# Mutating a nanobody against a GNAT family acetyltransferase

The starting design is a nanobody that sits side-on against a GNAT family acetyltransferase from Actinomadura madurae, using CDR2 and the neighbouring framework. All structures and binding effects described here are computed, and nothing has been measured.

Target sequence: MSPASPHFCFVADADGGPVGFVTGMVGPIGLFENRAGRIEDLFVLPAHRRRGLATELVDAAVAELGRRGVVVYNVEVPHDWRAGLAFWRRRRHWKQDAVVFSRYD

Starting nanobody: EVQLVESGGGLVQAGGSLRLSCAASGSFGSPTSEGWYRQAPGKQRVVVASIYSSGYKIYSNSVKGRFTISRDNAKNTVYLQMNSLKPEDTAVYYCWLKDSNGNSYWGQGTQVTVSS

Predicted starting complex, target first:
Amino acid sequence: MSPASPHFCFVADADGGPVGFVTGMVGPIGLFENRAGRIEDLFVLPAHRRRGLATELVDAAVAELGRRGVVVYNVEVPHDWRAGLAFWRRRRHWKQDAVVFSRYD
Amino acid sequence: EVQLVESGGGLVQAGGSLRLSCAASGSFGSPTSEGWYRQAPGKQRVVVASIYSSGYKIYSNSVKGRFTISRDNAKNTVYLQMNSLKPEDTAVYYCWLKDSNGNSYWGQGTQVTVSS
């Protein structure tokens, strides 16, 4: 097996099986090969929300990205997803830094 | 002083099972999270599994369904049951513990070798 792929996925379990997950990846930034980490998906079953699980999943993802040597951590949050925006705005180490414009053909 | 001692590593054929133990001793606050990470020669340490005081268990997708983390609070021991082992699981496995005082502790590691 080669070194770990640029992607990762962590799954949270509780008594009844999987209850949440987080995915992410590492990629280069610019010509000088700076490492950027991105959290791509974060999901917690409704019944398990407000119990700190989303925070624990993010902590696992951040720790993994840190072990991979990233210099910046990104997440993209849909602008109309109020709960997601609220969650990320409460994170002290995370700042709303940019806006993404998409084109669909 | 606080010591984490791993045991249960060894050589096993692909498809086999091993159970790792991590016994914690000394004076430390109540564990808030504990877990296992592994490091293969020449590679980065990667998280395998974590267990939280909340009761949640978090696994890398690469081991989900094959590995199970558990804790015996009376013995201050965390276990990693590893089933359906593959050669790519070959690594030194380290346990860690974070306590309620914010201190973190690490073990010295135990070798797991999976032959094809």

Numbering is sequential along each chain and follows no antibody scheme. The backbones of binder K57, Y59 and N61 hydrogen-bond to a target strand at D13, V11 and C9, respectively. Binder I58 lies between that strand and a helix, against target F10, A12, E56 and L57. Binder Y52 and S54 meet target E56, while binder Y56 covers a patch around target H48 and L53.

Each variant is built from the baseline, the best design so far, and compared with it.

## K98Y and S104F

With K98Y and S104F in CDR3, the variant ranks far lower than the starting design. Neither original residue touches the target steadily, yet with aromatic rings at both positions the nanobody cannot be placed reliably. The contacts do not explain this result.

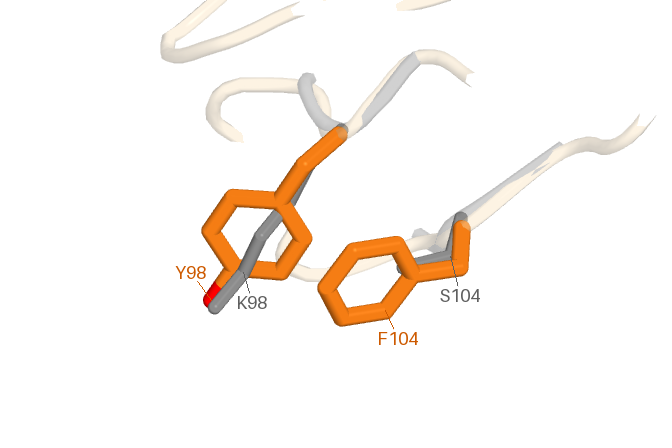
K98Y and S104F on the earlier pose, with old side chains gray and new ones orange; target residues, blue in these close-ups, are too distant to appear here. Each close-up shows one of several predicted models, with close polar atoms joined by dashes; the discussion ignores those that don't recur across predictions.

## S54H and Y56K

The CDR2 pair S54H and Y56K comes out far behind in the prediction. In the baseline, binder S54 hydrogen-bonds to target E56, and binder Y56 rests against target A14, V19, H48 and L53, with a hydrogen bond to H48. The variant has no dependable pose. Lysine may cover this largely nonpolar patch poorly, though the histidine could also contribute.

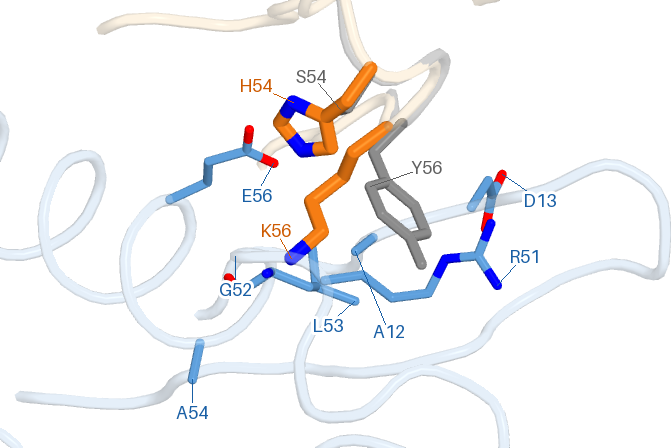
S54H and Y56K laid onto the earlier pose, near target R51, L53 and E56.

## Y56R and I58W

Combining Y56R with I58W puts the design far lower in the ranking. The tyrosine ring beside target H48 is removed, and a much bulkier side chain replaces the isoleucine lying against target F10, A12 and L57. Crowding between strand and helix is plausible, but the predicted placement is too uncertain to show it.

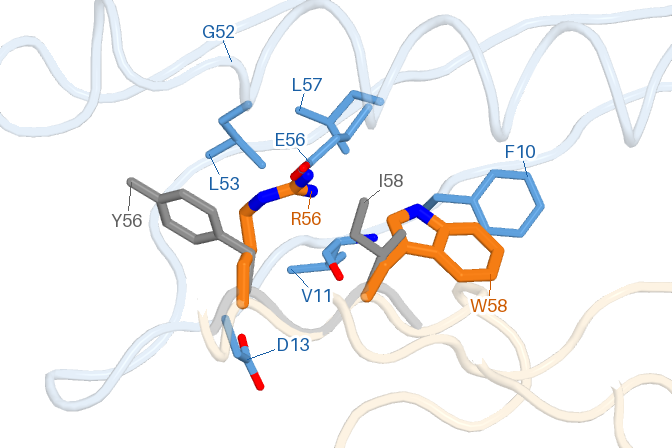
Y56R and I58W on the earlier pose, with target F10, L53, E56 and L57.

## S54F and Y56D

The variant carrying S54F and Y56D ranks far lower. Phenylalanine cannot reproduce the serine's hydrogen bond to target E56, and aspartate offers much less surface than tyrosine to target A14, V19 and L53. No trustworthy pose emerges, and the effects of the two mutations cannot be separated.

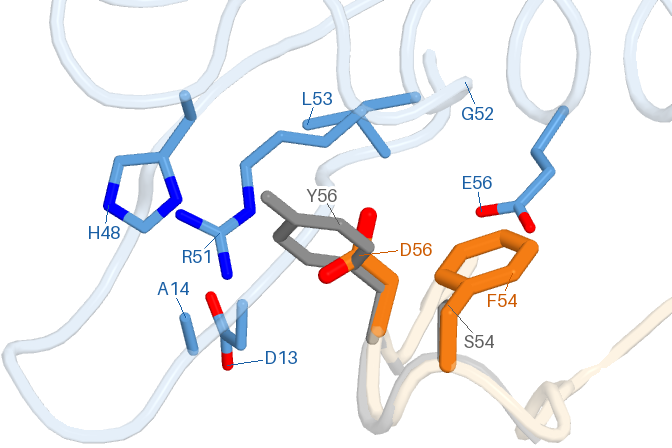
S54F and Y56D overlaid on the earlier pose, beside target H48, L53 and E56.

## K57G and I58F

Together, K57G and I58F fall far behind in the prediction. Binder K57 pairs with target D13 through its backbone. Glycine could keep that bond in principle, but its flexibility may loosen the strand, while phenylalanine may fit poorly in the isoleucine's place beside target F10 and L57. Both are inferences, since the variant's position is unresolved.

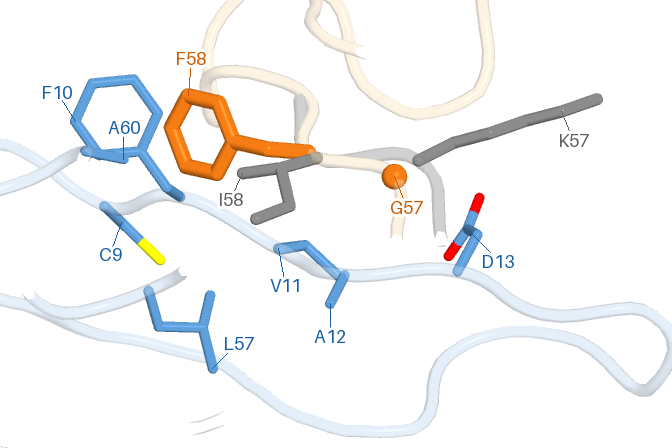
K57G and I58F on the earlier pose, with target F10, A12, D13 and L57.

## Y52F and K57I

Y52F with K57I ranks lower than the baseline. The first mutation removes the hydroxyl from a ring that leans on target E56. The second removes a positive charge where the binder backbone meets the acidic target D13. Losing polar groups near these carboxylates may be unfavorable, although there is no reliable pose to confirm it.

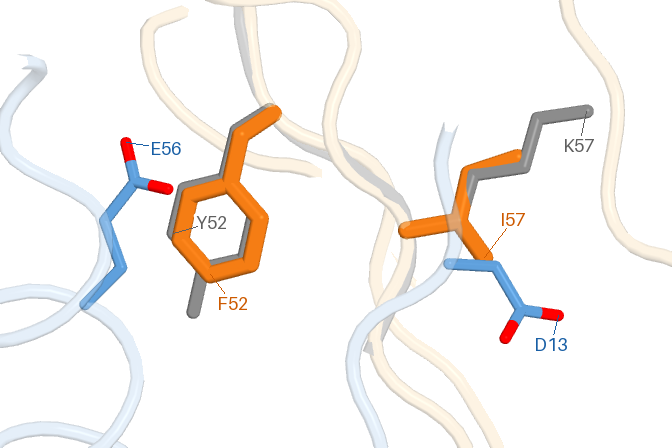
Y52F and K57I with target D13 and E56.

## Y56S and Y59W

The prediction puts Y56S with Y59W far behind. Serine is too short to span the patch that binder Y56 covers, from target A14 to L53. Tryptophan adds bulk where binder Y59 pairs with the backbone of target V11 and lies against D13. Either change might account for the poorly defined complex.

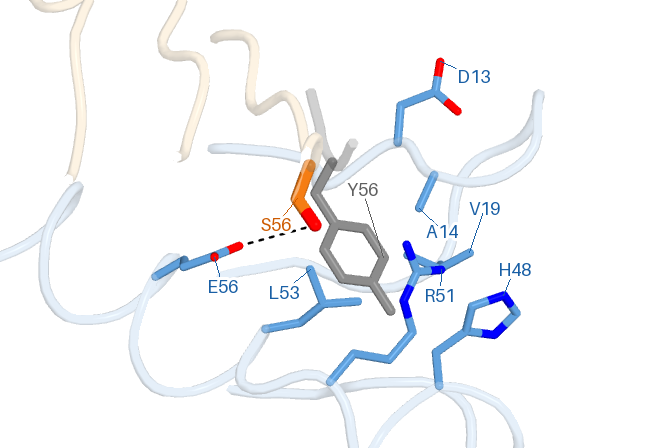
Y56S among target A14, V19, H48 and L53.

## K98D and S104Y

K98D and S104Y give a variant that ranks lower. They reverse a charge and add a ring in CDR3, at positions with no persistent target contact. The nanobody's placement becomes uncertain, for reasons the contacts do not reveal.

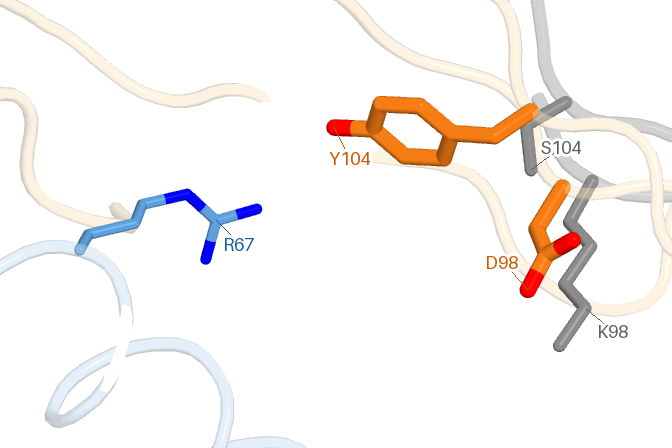
K98D and S104Y with target R67.

## P31I and S104Y

Pairing P31I in CDR1 with S104Y in CDR3 leaves the design behind in the prediction. Neither original residue has a steady target partner, and the variant settles into no clear pose. Replacing proline could alter the loop's shape, but no direct contact accounts for the drop.

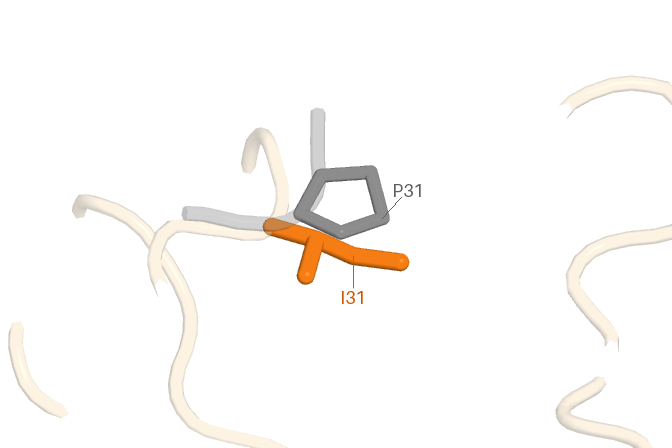
P31I, with no target residue near enough to draw.

## Y56D and Y59R

Y56D with Y59R ranks higher, and both mutations enter the baseline. Binder R59 keeps the backbone bond to target V11, rests against that residue and forms a salt bridge with target D13. Binder K64 gives up its own contacts with V11 and D13. Meanwhile, binder Y52 gains a hydrogen bond to the backbone of target E56, and binder N61 now touches target V11.

Binder D56 retains contact with target L53 but loses A14, V19 and H48, and it sits close to the like charge of target E56. The arginine's salt bridge may outweigh that repulsion, though neither mutation is tested alone. Y56D ranks far lower alongside S54F, so the accompanying mutation matters.

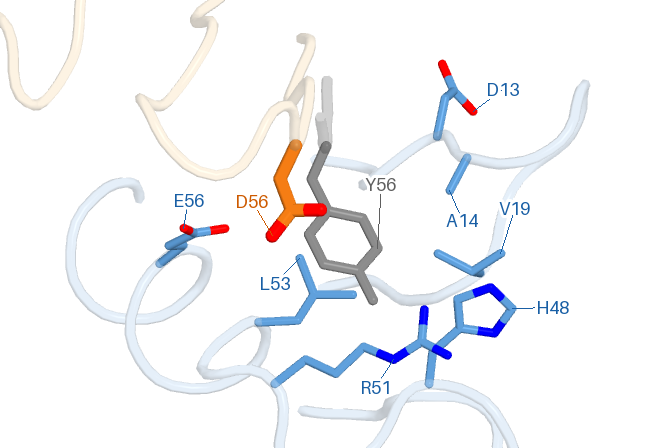
Y56D with target A14, V19, H48, L53 and E56.

## Y52R and S54L

Adding Y52R and S54L leaves the ranking about level, so the baseline stays. In a shifted pose, binder R52 forms a salt bridge with target E56, touches L53 and hydrogen-bonds to the backbone of target R51 instead of that of E56. Binder L54 lies against target R51 but lacks the serine's hydrogen bond to target E56, which now bonds to binder S33.

Binder D56 loses its contacts with target L53 and E56, and binder K43 approaches the like-charged target R67. The gains and losses appear to cancel.

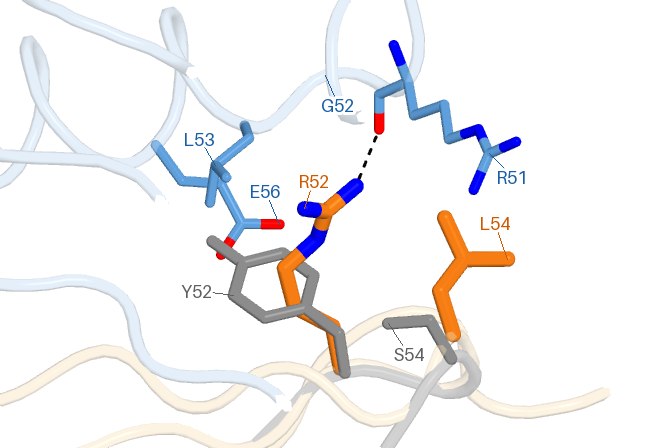
Y52R and S54L near target R51, G52, L53 and E56, with the old binder laid onto the new pose.

## S54L and D56E

S54L combined with D56E comes out behind in the prediction. Locally, the longer acid looks well suited: binder E56 hydrogen-bonds to target H48, touches L53 and forms a salt bridge with R51. Binder L54 also meets target R51.

However, the pose shifts, and target E56 loses its hydrogen bonds from binder positions 52 and 54. Binder I58 leaves target F10 and binder N61 leaves V11, while the framework picks up target A63, G66 and R67. Depriving target E56 of polar partners may cost more than the new contacts return.

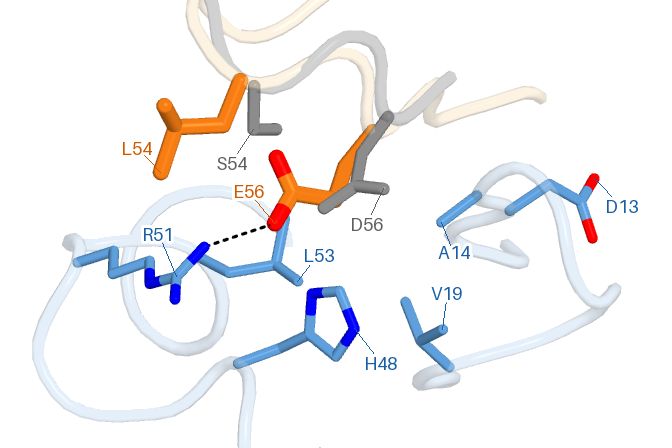
S54L and D56E beside target H48, R51 and L53, with the old binder superimposed on the new pose.

## I58V and R59Y

With I58V and the reversion R59Y, the design ranks far lower. Valine shortens the side chain lying against target F10, A12 and L57. Tyrosine cannot form the salt bridge to target D13, and binder D56 remains without the arginine that may have compensated for it. The variant cannot be positioned with confidence, and either loss could be responsible.

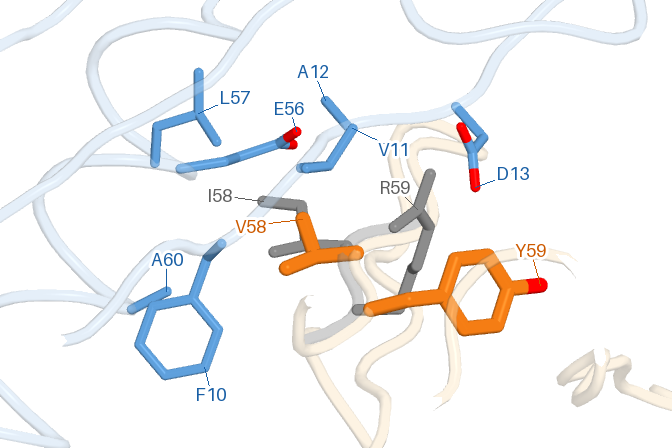
I58V and R59Y on the earlier pose, with target F10, V11, A12, D13 and L57.

## K57Y and I58E

K57Y and I58E land far behind in the prediction. In the baseline arrangement, glutamate at binder position 58 would sit among nonpolar target F10, A12 and L57 and near the acidic target E56, a likely mismatch. Tyrosine also removes a positive charge from the residue paired with target D13. No convincing pose is available to distinguish these explanations.

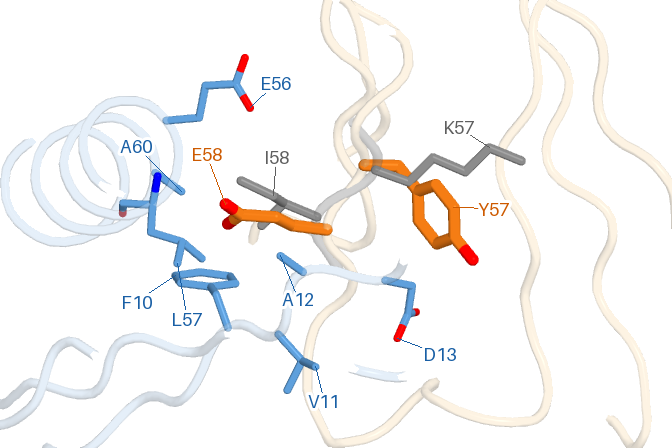
K57Y and I58E laid onto the earlier pose, near target F10, A12, D13, E56 and L57.

## Y52R and D56E

Y52R together with D56E comes out far ahead in the prediction and becomes the baseline. Binder R52 forms a salt bridge with target E56, which tyrosine could not do, and also touches target L53 and hydrogen-bonds to the backbone of R51. Binder E56, one methylene longer than aspartate, trades the nearby negative charge of target E56 for a hydrogen bond to H48 and a salt bridge with R51.

As the pose shifts, binder S54 loses its bond to target E56 and binder S33 gains one. Binder K43 and Q44 reach target R67 and G66, while binder I58 and N61 lose contact with target F10 and V11, respectively.

Neither mutation improves the ranking when paired with S54L. They may work together by matching neighbouring target charges, or the leucine may have masked their separate benefits.

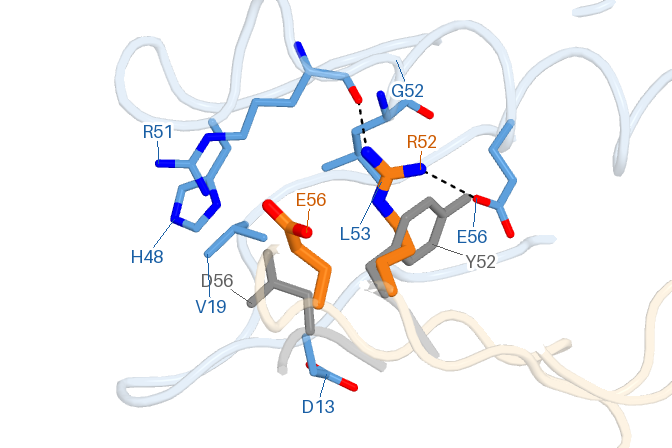
Y52R and D56E with target H48, R51, L53 and E56, the old binder laid onto the new pose.

## G55D and E56D

The variant with G55D and E56D ranks far lower. Binder G55 only grazes target D13 and A14, and D55 still only brushes D13. The shorter acid at binder position 56 keeps the salt bridge to target R51 and the contact with L53, and it gains A14, but it no longer reaches H48. That loss may matter, as may replacing a flexible glycine with an acid near target D13.

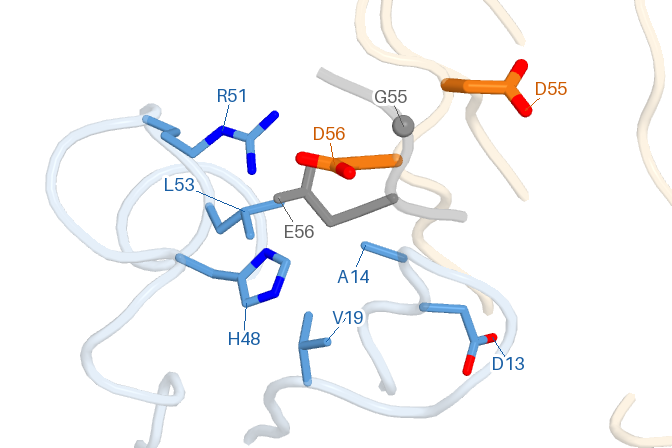
G55D and E56D with target D13, A14, H48, R51 and L53.

## S50D and R59T

S50D and R59T put the design far behind in the prediction. Binder S50 hydrogen-bonds to target E56 in the baseline, so aspartate would set one carboxylate against another. Threonine cannot replace the arginine's salt bridge to target D13. Both changes plausibly undermine the pairing with target acids, though the variant's pose is too uncertain to inspect.

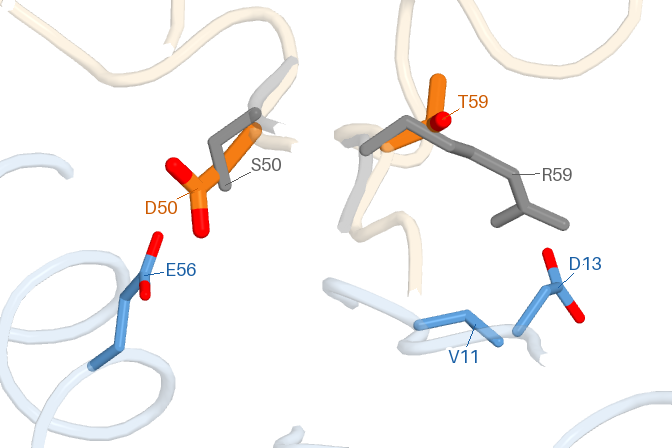
S50D and R59T on the earlier pose, with target V11, D13 and E56.

## The final design: Y52R, Y56E and Y59R

The best design overall carries Y52R, Y56E and Y59R, with position 56 reaching glutamate by way of aspartate. It ranks far higher than the start, and its interface is predicted with confidence.

Final nanobody: EVQLVESGGGLVQAGGSLRLSCAASGSFGSPTSEGWYRQAPGKQRVVVASIRSSGEKIRSNSVKGRFTISRDNAKNTVYLQMNSLKPEDTAVYYCWLKDSNGNSYWGQGTQVTVSS

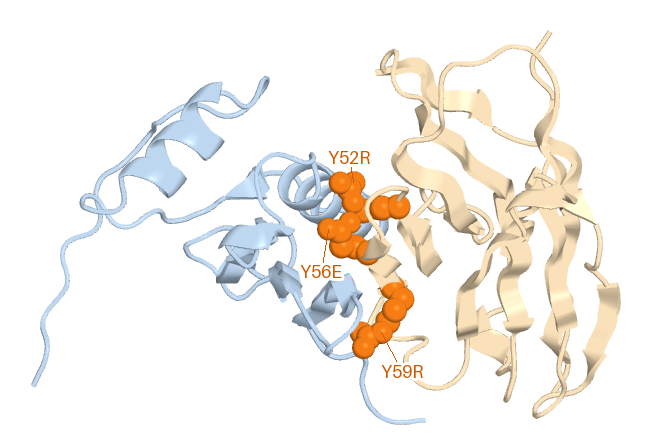
The whole final complex, with the target pale blue, the binder pale orange and the side chains changed by Y52R, Y56E and Y59R as orange spheres.

## What this target wants from a binder

The predictions favor backbone pairing between binder positions 57, 59 and 61 and target D13, V11 and C9, supported by nonpolar contacts. Binder I58 fits against target A12, L53 and L57, while framework V47 covers target F10 and A60. Every variant that replaces I58 ranks far lower, although each also carries another mutation.

Around this core, the predictions favor long side chains of complementary charge. Arginine at binder position 59 meets target D13, arginine at 52 meets target E56, and glutamate at 56 reaches target H48 and R51. The small hydroxyl-bearing side chains of binder S33 and S50 give target E56 further hydrogen bonds.

The paired mutations suggest avoiding a change of size or charge at binder position 58, acids at 50 and 55, and bulky replacements for S54. The changes tried in CDR1 and CDR3 also rank lower, so the predicted route to a better binder lies in matching the target's charges from CDR2 while preserving the strand pairing.